# A helical minibinder against fungal profilin

The target, profilin from Sordariomycetes: MSWQAYVDDSLVKSGHIDKAAIISVAGDSVWATSAGFTIKPEEMKNIANIVTGAAGASDKALAEGVHVGGERYVVFKSEDRSLYGRQGRTGILAVKTTQAILVGHYGEGVQAGNAAQTVEALADYLIKVGY

The starting design, an 80-residue minibinder: SAELWRALARLVERYPEMAERVRILQDIHREGQPFGRPMRLFIVAGIRRVIPGVNRRLLRRAAEARSPEEFARVLEEILQ

Folding the sequences together gives this model.
Amino acid sequence: MSWQAYVDDSLVKSGHIDKAAIISVAGDSVWATSAGFTIKPEEMKNIANIVTGAAGASDKALAEGVHVGGERYVVFKSEDRSLYGRQGRTGILAVKTTQAILVGHYGEGVQAGNAAQTVEALADYLIKVGY
Amino acid sequence: SAELWRALARLVERYPEMAERVRILQDIHREGQPFGRPMRLFIVAGIRRVIPGVNRRLLRRAAEARSPEEFARVLEEILQ
């Protein structure tokens, strides 16, 4: 299965994620993304710092939020491999695997817990198969 | 926990700037997520921004609380 198929078929077709991307764990390369979902280079690096546990990154994210696609999200979870943010009734999820970071956006009318489970489940699978 | 939500309500009453974070927590709770360490850290981070000079030992105790009730009691100490 290609990286784009993980974005399209595992994340977006779940019905819980409307846009997604998969980036390198270093936060410097986009492996796949939904059309129109553009994470800026500085945003990718910041996400990577947070989910890989760089000193102070989680504390700063909890205090100040994060930007994704130029939009600010209030971070309400930053722990271990996972970062969850919220903008009104929409939200952002970033989950680290061994080699990648899964980034998902959920829109209004979606249960945030279902969106989170969708991304976390794919992360678990990718780790299991070496990614 | 009624004790937790009463303490959070008093926090917002005294520090209205905490209202957004407590509202987000309410929404997450309604969506079925349990109160745990991420939520404690989220509130603690907000308190640190909003209450200059807050006792750092109390913040650490809040972050390390082992139950929603313990967290609530530490919040009440912070508000004293």

The site combines a hydrophobic strand surface (target V74, V75 and F76), its charged neighbours and a helix carrying L62 and A63. The binder meets it with helices 2 and 3. All structures and outcomes here are computed, with no affinity measurements behind them. Every substitution is in the binder, and each trial is compared with the current lead, initially the starting design.

## Helices 2 and 3 over the strands

Trial 1, I24->T, is disfavored by the calculation. I24 rests against target V74, F76 and R86, whereas threonine only grazes R86. The smaller, more polar side chain probably leaves this hydrophobic patch poorly covered.

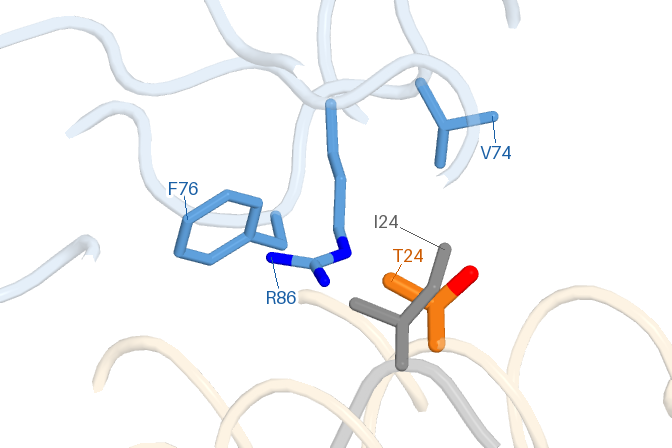
I24->T beside target V74, F76 and R86, with the old side chain gray, the new one orange and target residues blue. Each close-up shows one of several predicted models, with close polar atoms joined by dashes; some don't hold up in repeat predictions, and the text doesn't count them.

Trial 2, E20->K + F42->N, is predicted to impair binding severely. E20 skims target V74, while F42 covers V74, V75 and F76. The variant has no reliable pose, so either the charge reversal or the loss of hydrophobic cover could be responsible.

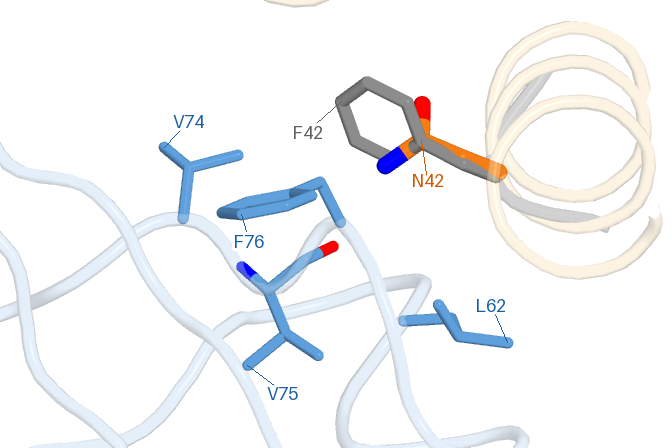
F42->N overlaid on the earlier pose, with target L62, V74, V75 and F76.

Trial 3, R37->Y + R49->S, underperforms in silico. Y37 lies against target E79 but cannot keep arginine's salt bridge. S49 gives up the packing and backbone hydrogen bond at target A63, and binder P38 loses E79. Either substitution may carry the cost.

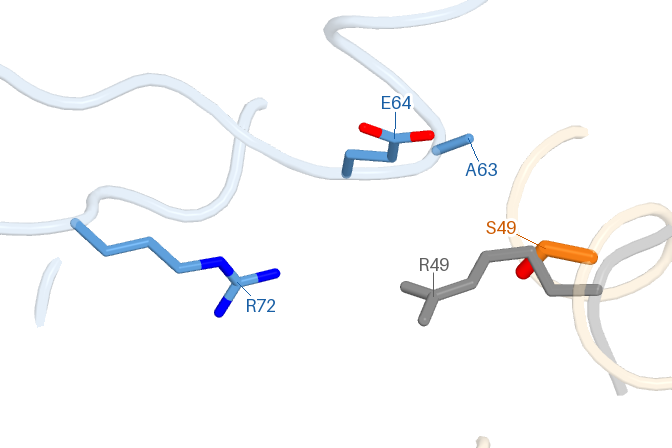
R49->S near target A63, E64 and R72.

In trial 4, E20->W is strongly disfavored by the calculation, and no dependable pose emerges. Glutamate's marginal contact with target V74 does not explain so large an effect, although a bulky ring may fit poorly here.

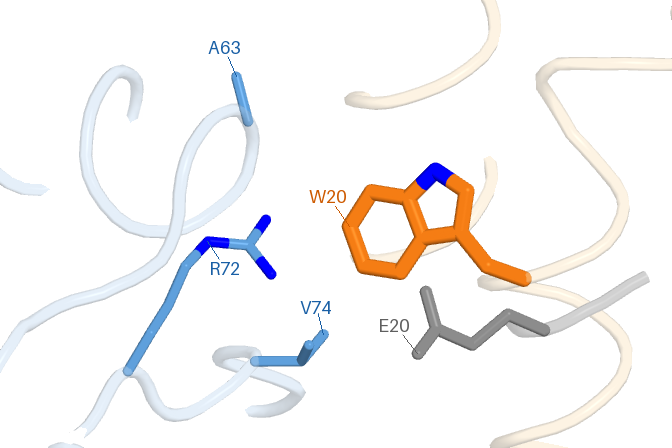
E20->W near target A63, R72 and V74.

Trial 5, E31->Q + F42->I, underperforms badly in silico, with no trustworthy placement. Glutamine removes the charge that pairs with target R86, and isoleucine replaces the broad ring over V74 to F76. Their effects cannot be separated.

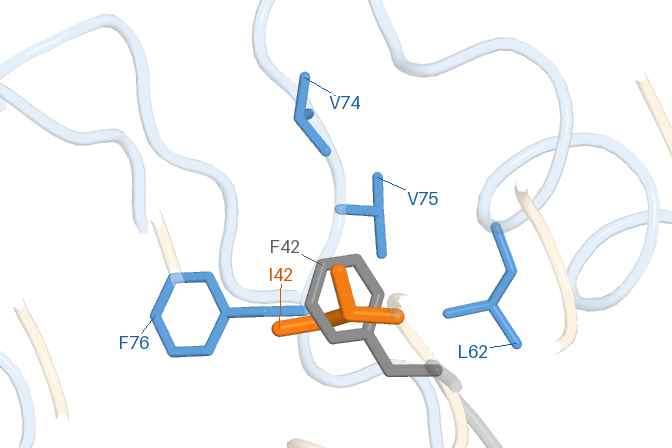
F42->I with target L62, V74, V75 and F76.

For trial 6, E20->S + F42->W, the prediction is greatly impaired binding and an unresolved pose. Serine removes the acid near target V74, while tryptophan may crowd the strand surface that phenylalanine covers.

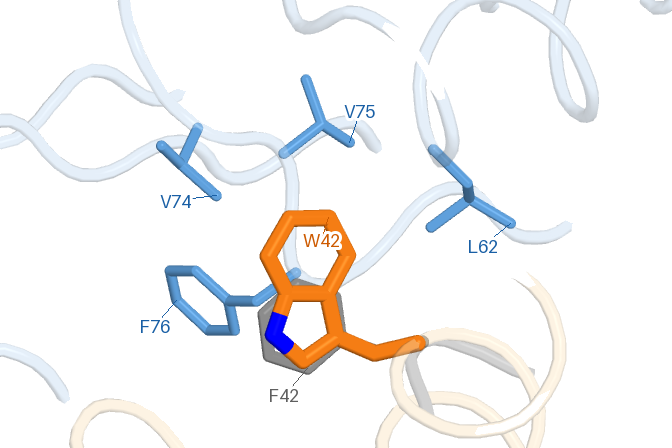
F42->W overlaid on the earlier pose, with target L62, V74, V75 and F76.

Trial 7, F42->L, performs about equally in silico and is not kept. Leucine retains only target F76, and binder P38 loses E79. However, binder E20 now lies against V74 and forms a salt bridge with target R72, while binder D27 pairs with R89. These gains may offset the losses, and position 42 evidently need not be aromatic.

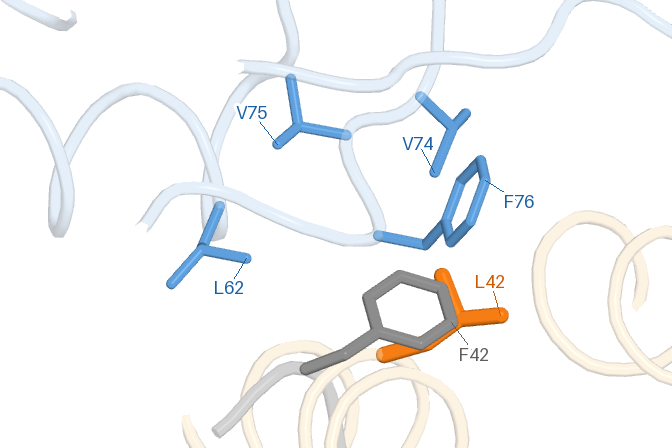
F42->L with target L62, V74, V75 and F76.

Trial 8, E20->R + R37->M, is heavily disfavored by the calculation. No reliable pose is found. Methionine cannot form the salt bridge to target E79, and an arginine at 20 might be repelled by target R72.

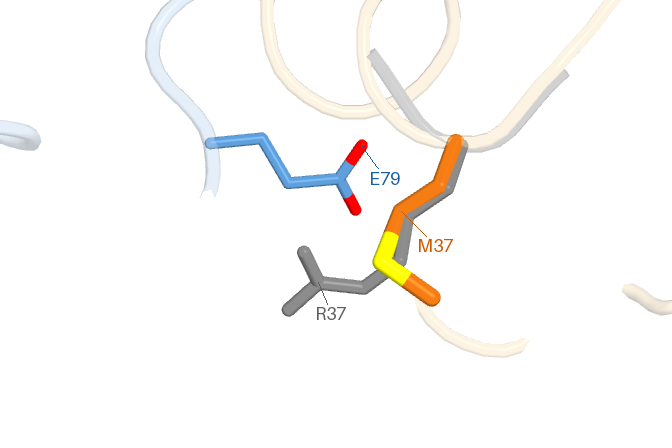
R37->M overlaid on the earlier pose, with target E79.

Trial 9, E20->L + L41->F, is predicted to impair binding sharply, again leaving the pose uncertain. The original residues only brush target V74 and L62, respectively. Every replacement of E20 has fared poorly, suggesting that it matters more than its contacts imply, though only tryptophan is tested alone.

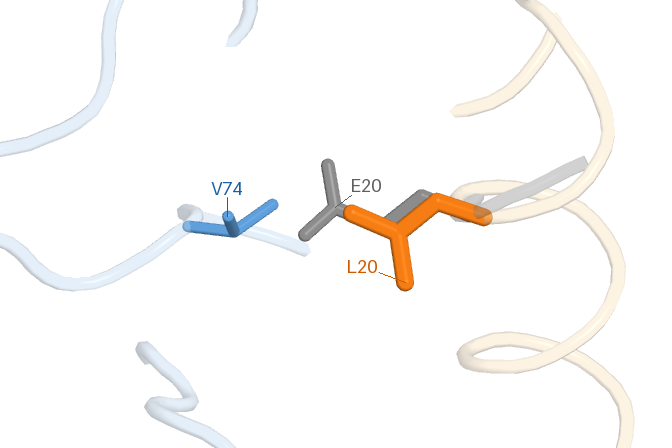
E20->L overlaid on the earlier pose, with target V74.

## The connecting loop and the start of helix 3

Trial 10, Q33->Y, outperforms the starting design by a wide margin in silico and becomes the current lead. Glutamine hardly reaches target A112 and G113, whereas tyrosine packs against F76 and Y84 and hydrogen-bonds to K77. Binder E31 gains contact with target Q111 and a hydrogen bond to the A112 backbone, and binder D27 pairs with R89. The ring plausibly anchors the loop against the target's aromatic residues.

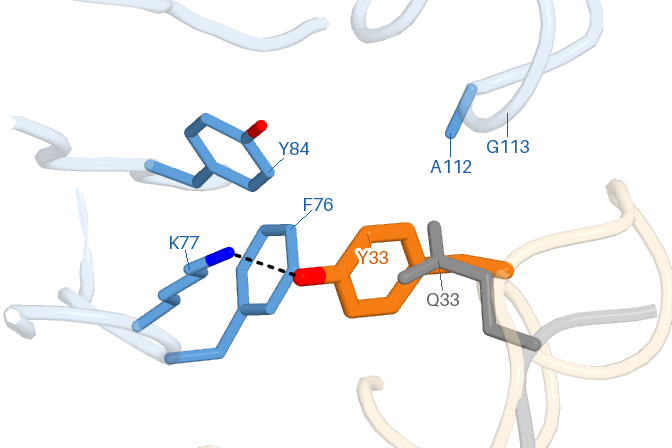
Q33->Y among target F76, K77, Y84, A112 and G113.

Trial 11, L41->M + F42->V, is disfavored by the calculation. Methionine, like leucine, only grazes target L62, and valine keeps just F76. Binder I24 loses F76, R21 loses its hydrogen bond to the L62 backbone, and D27 loses R89. New contacts, from binder E20 to R72 and V74 and from L25 to F76, apparently do not compensate.

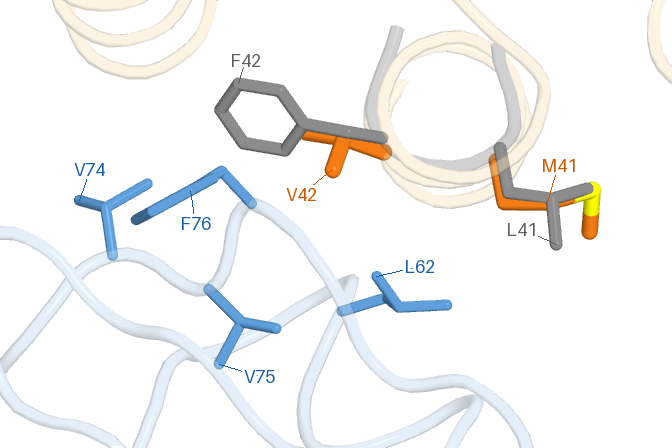
L41->M + F42->V with target L62, V74, V75 and F76.

Trial 12, F42->V + A45->G, is predicted to improve binding and becomes the current lead. The binder shifts: V42 rests on target V74, and G45 skims A63 where alanine sat against L62. Binder P38 takes up L62, and R37 forms a salt bridge with D59. There are costs, as I24 leaves F76 and R21 loses its backbone hydrogen bonds and approaches the like-charged R72. The smaller side chains may let helix 3 reseat. Since V42 also appears in trial 11, its value may depend on its neighbours.

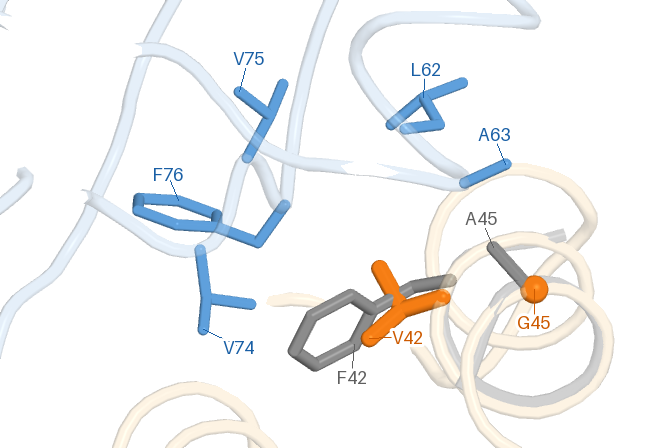
F42->V + A45->G, with the old binder overlaid on the new pose, near target L62, A63, V74 and F76.

Trial 13, I28->M + Y33->F, is favored by the calculation, and both substitutions are carried forward. M28 keeps target F76 and R86 and extends to A112. F33 keeps F76, Y84 and A112 and adds G113. Closer nonpolar packing is a likely reason, though neither substitution can be credited alone.

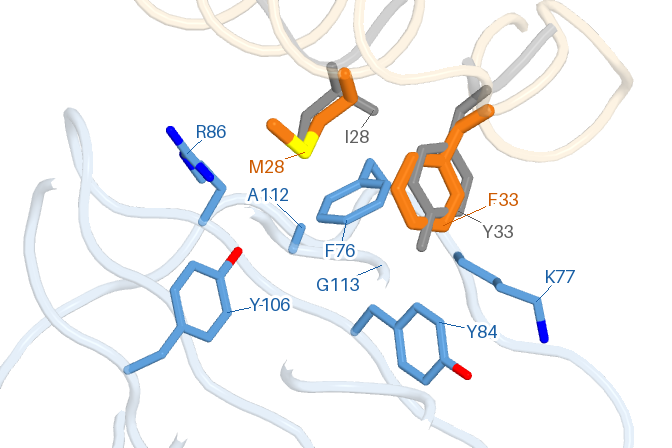
I28->M + Y33->F among target F76, Y84, R86, A112 and G113.

Trial 14, F33->Y + L41->V, underperforms greatly in silico and yields no convincing pose. L41 lies against target D59 and L62 in the current lead, and valine may be too short to do so. Tyrosine at 33 works in earlier leads, which casts suspicion on V41 without isolating it.

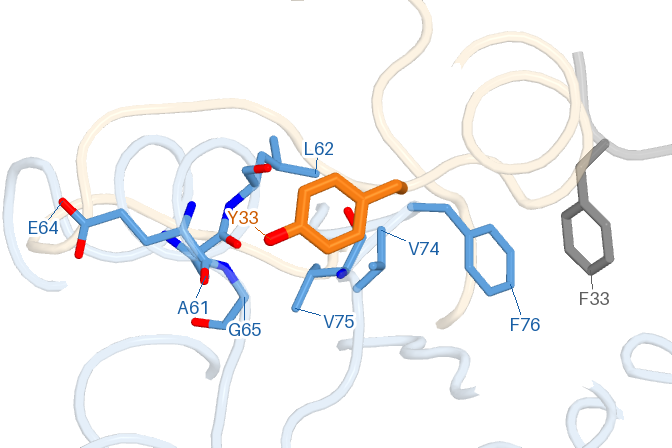
F33->Y overlaid on the earlier pose, with target residues including L62, V74 and F76.

## The interface edges and hydrophobic centre

Trial 15, G46->S, is predicted to impair binding. Glycine just reaches target A63, and serine makes no consistent contact with the target. So small a contact change does not explain the result.

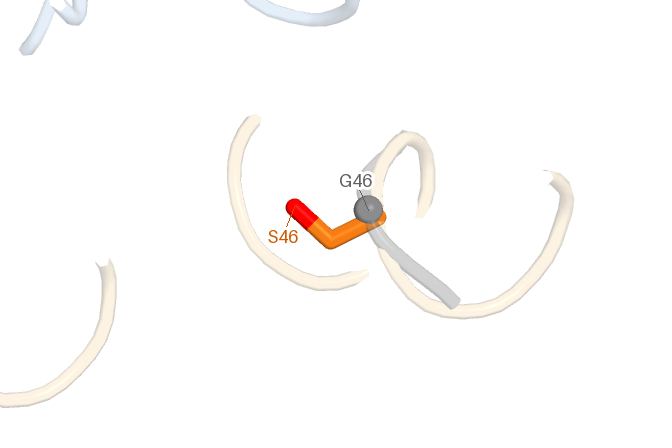
G46->S, with no target residue close enough to be drawn.

Trial 16, L41->D + R49->Q, is strongly disfavored by the calculation. Aspartate leaves target D59 and only brushes L62 and F76. Glutamine touches A63 but loses arginine's backbone hydrogen bond there and its contact with E64. The pose shifts, detaching binder M28 and E31 from A112, despite new polar contacts from binder E20 and R21. An acid near target D59 and L62 is a plausible liability.

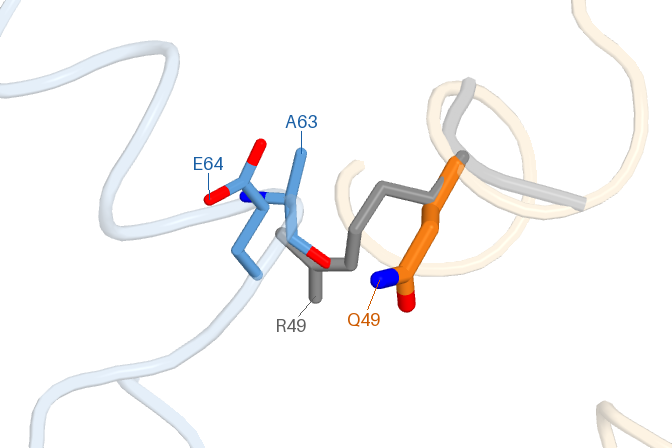
R49->Q, with the old binder overlaid on the new pose, near target A63 and E64.

With trial 17, R21->H, predicted binding is greatly impaired and the pose becomes unreliable. R21 sits near target R72, so removing its charge might seem helpful. The contacts do not explain why the calculation prefers arginine.

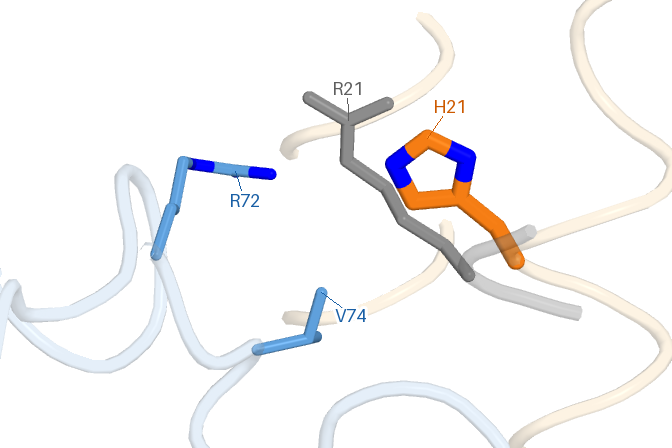
R21->H near target R72 and V74.

Trial 18, F33->D + M39->D, underperforms markedly in silico. D33 only grazes target Q111 and A112, abandoning F76, Y84 and G113, while D39 loses methionine's faint touch on F76. The binder shifts, M28 loses A112 and E31 loses Q111, although E20 and R21 gain contacts. Carboxylates probably suit this aromatic surface poorly.

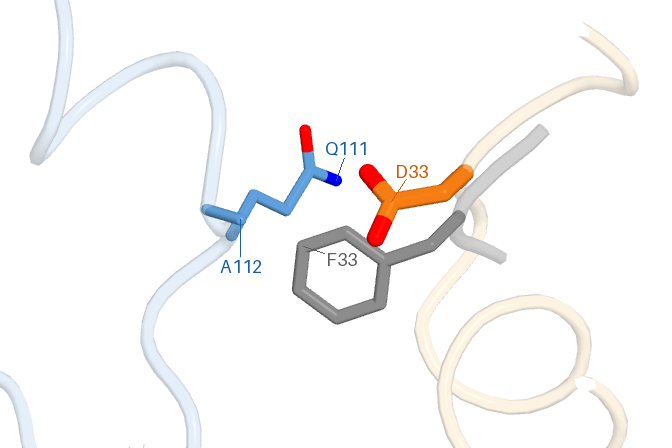
F33->D, with the old binder overlaid on the new pose, near target Q111 and A112.

## The complete interface

The best design, from trial 13, carries I28->M + Q33->F + F42->V + A45->G and far outperforms the start in silico, with a confidently predicted interface: SAELWRALARLVERYPEMAERVRILQDMHREGFPFGRPMRLVIVGGIRRVIPGVNRRLLRRAAEARSPEEFARVLEEILQ

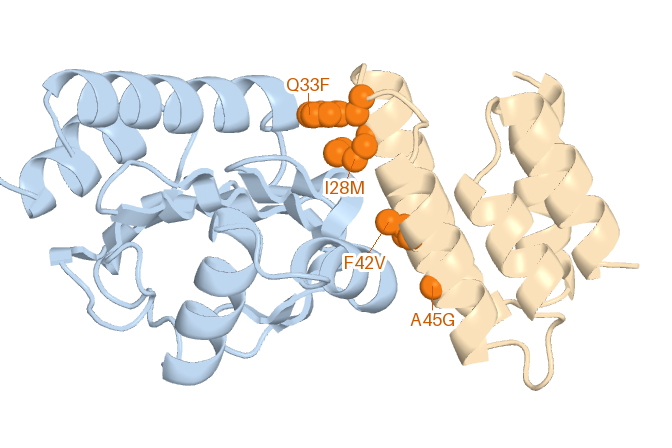
The final complex, with the target pale blue, the binder pale orange and side chains that differ from the start as orange spheres.

The predictions favor an aromatic ring at binder position 33 against target F76 and Y84, the only substitution type shown to help on its own. Beside it, they favor hydrophobic residues at 24 and 28, covering target V74, F76, R86 and A112. Binder P38, L41 and V42 gather around target L62 in the final model, with the small V42 and G45 favored as a pair.

Around this centre, the preferred design pairs binder E31 with target R86 and binder R37 with D59, while binder R49 hydrogen-bonds to the A63 backbone. The calculations also favor keeping binder E20, R21 and G46, whose contacts understate their apparent importance. They argue against threonine at 24 and, from combined substitutions only, against acids at 33, 39 or 41 and asparagine or tryptophan at 42.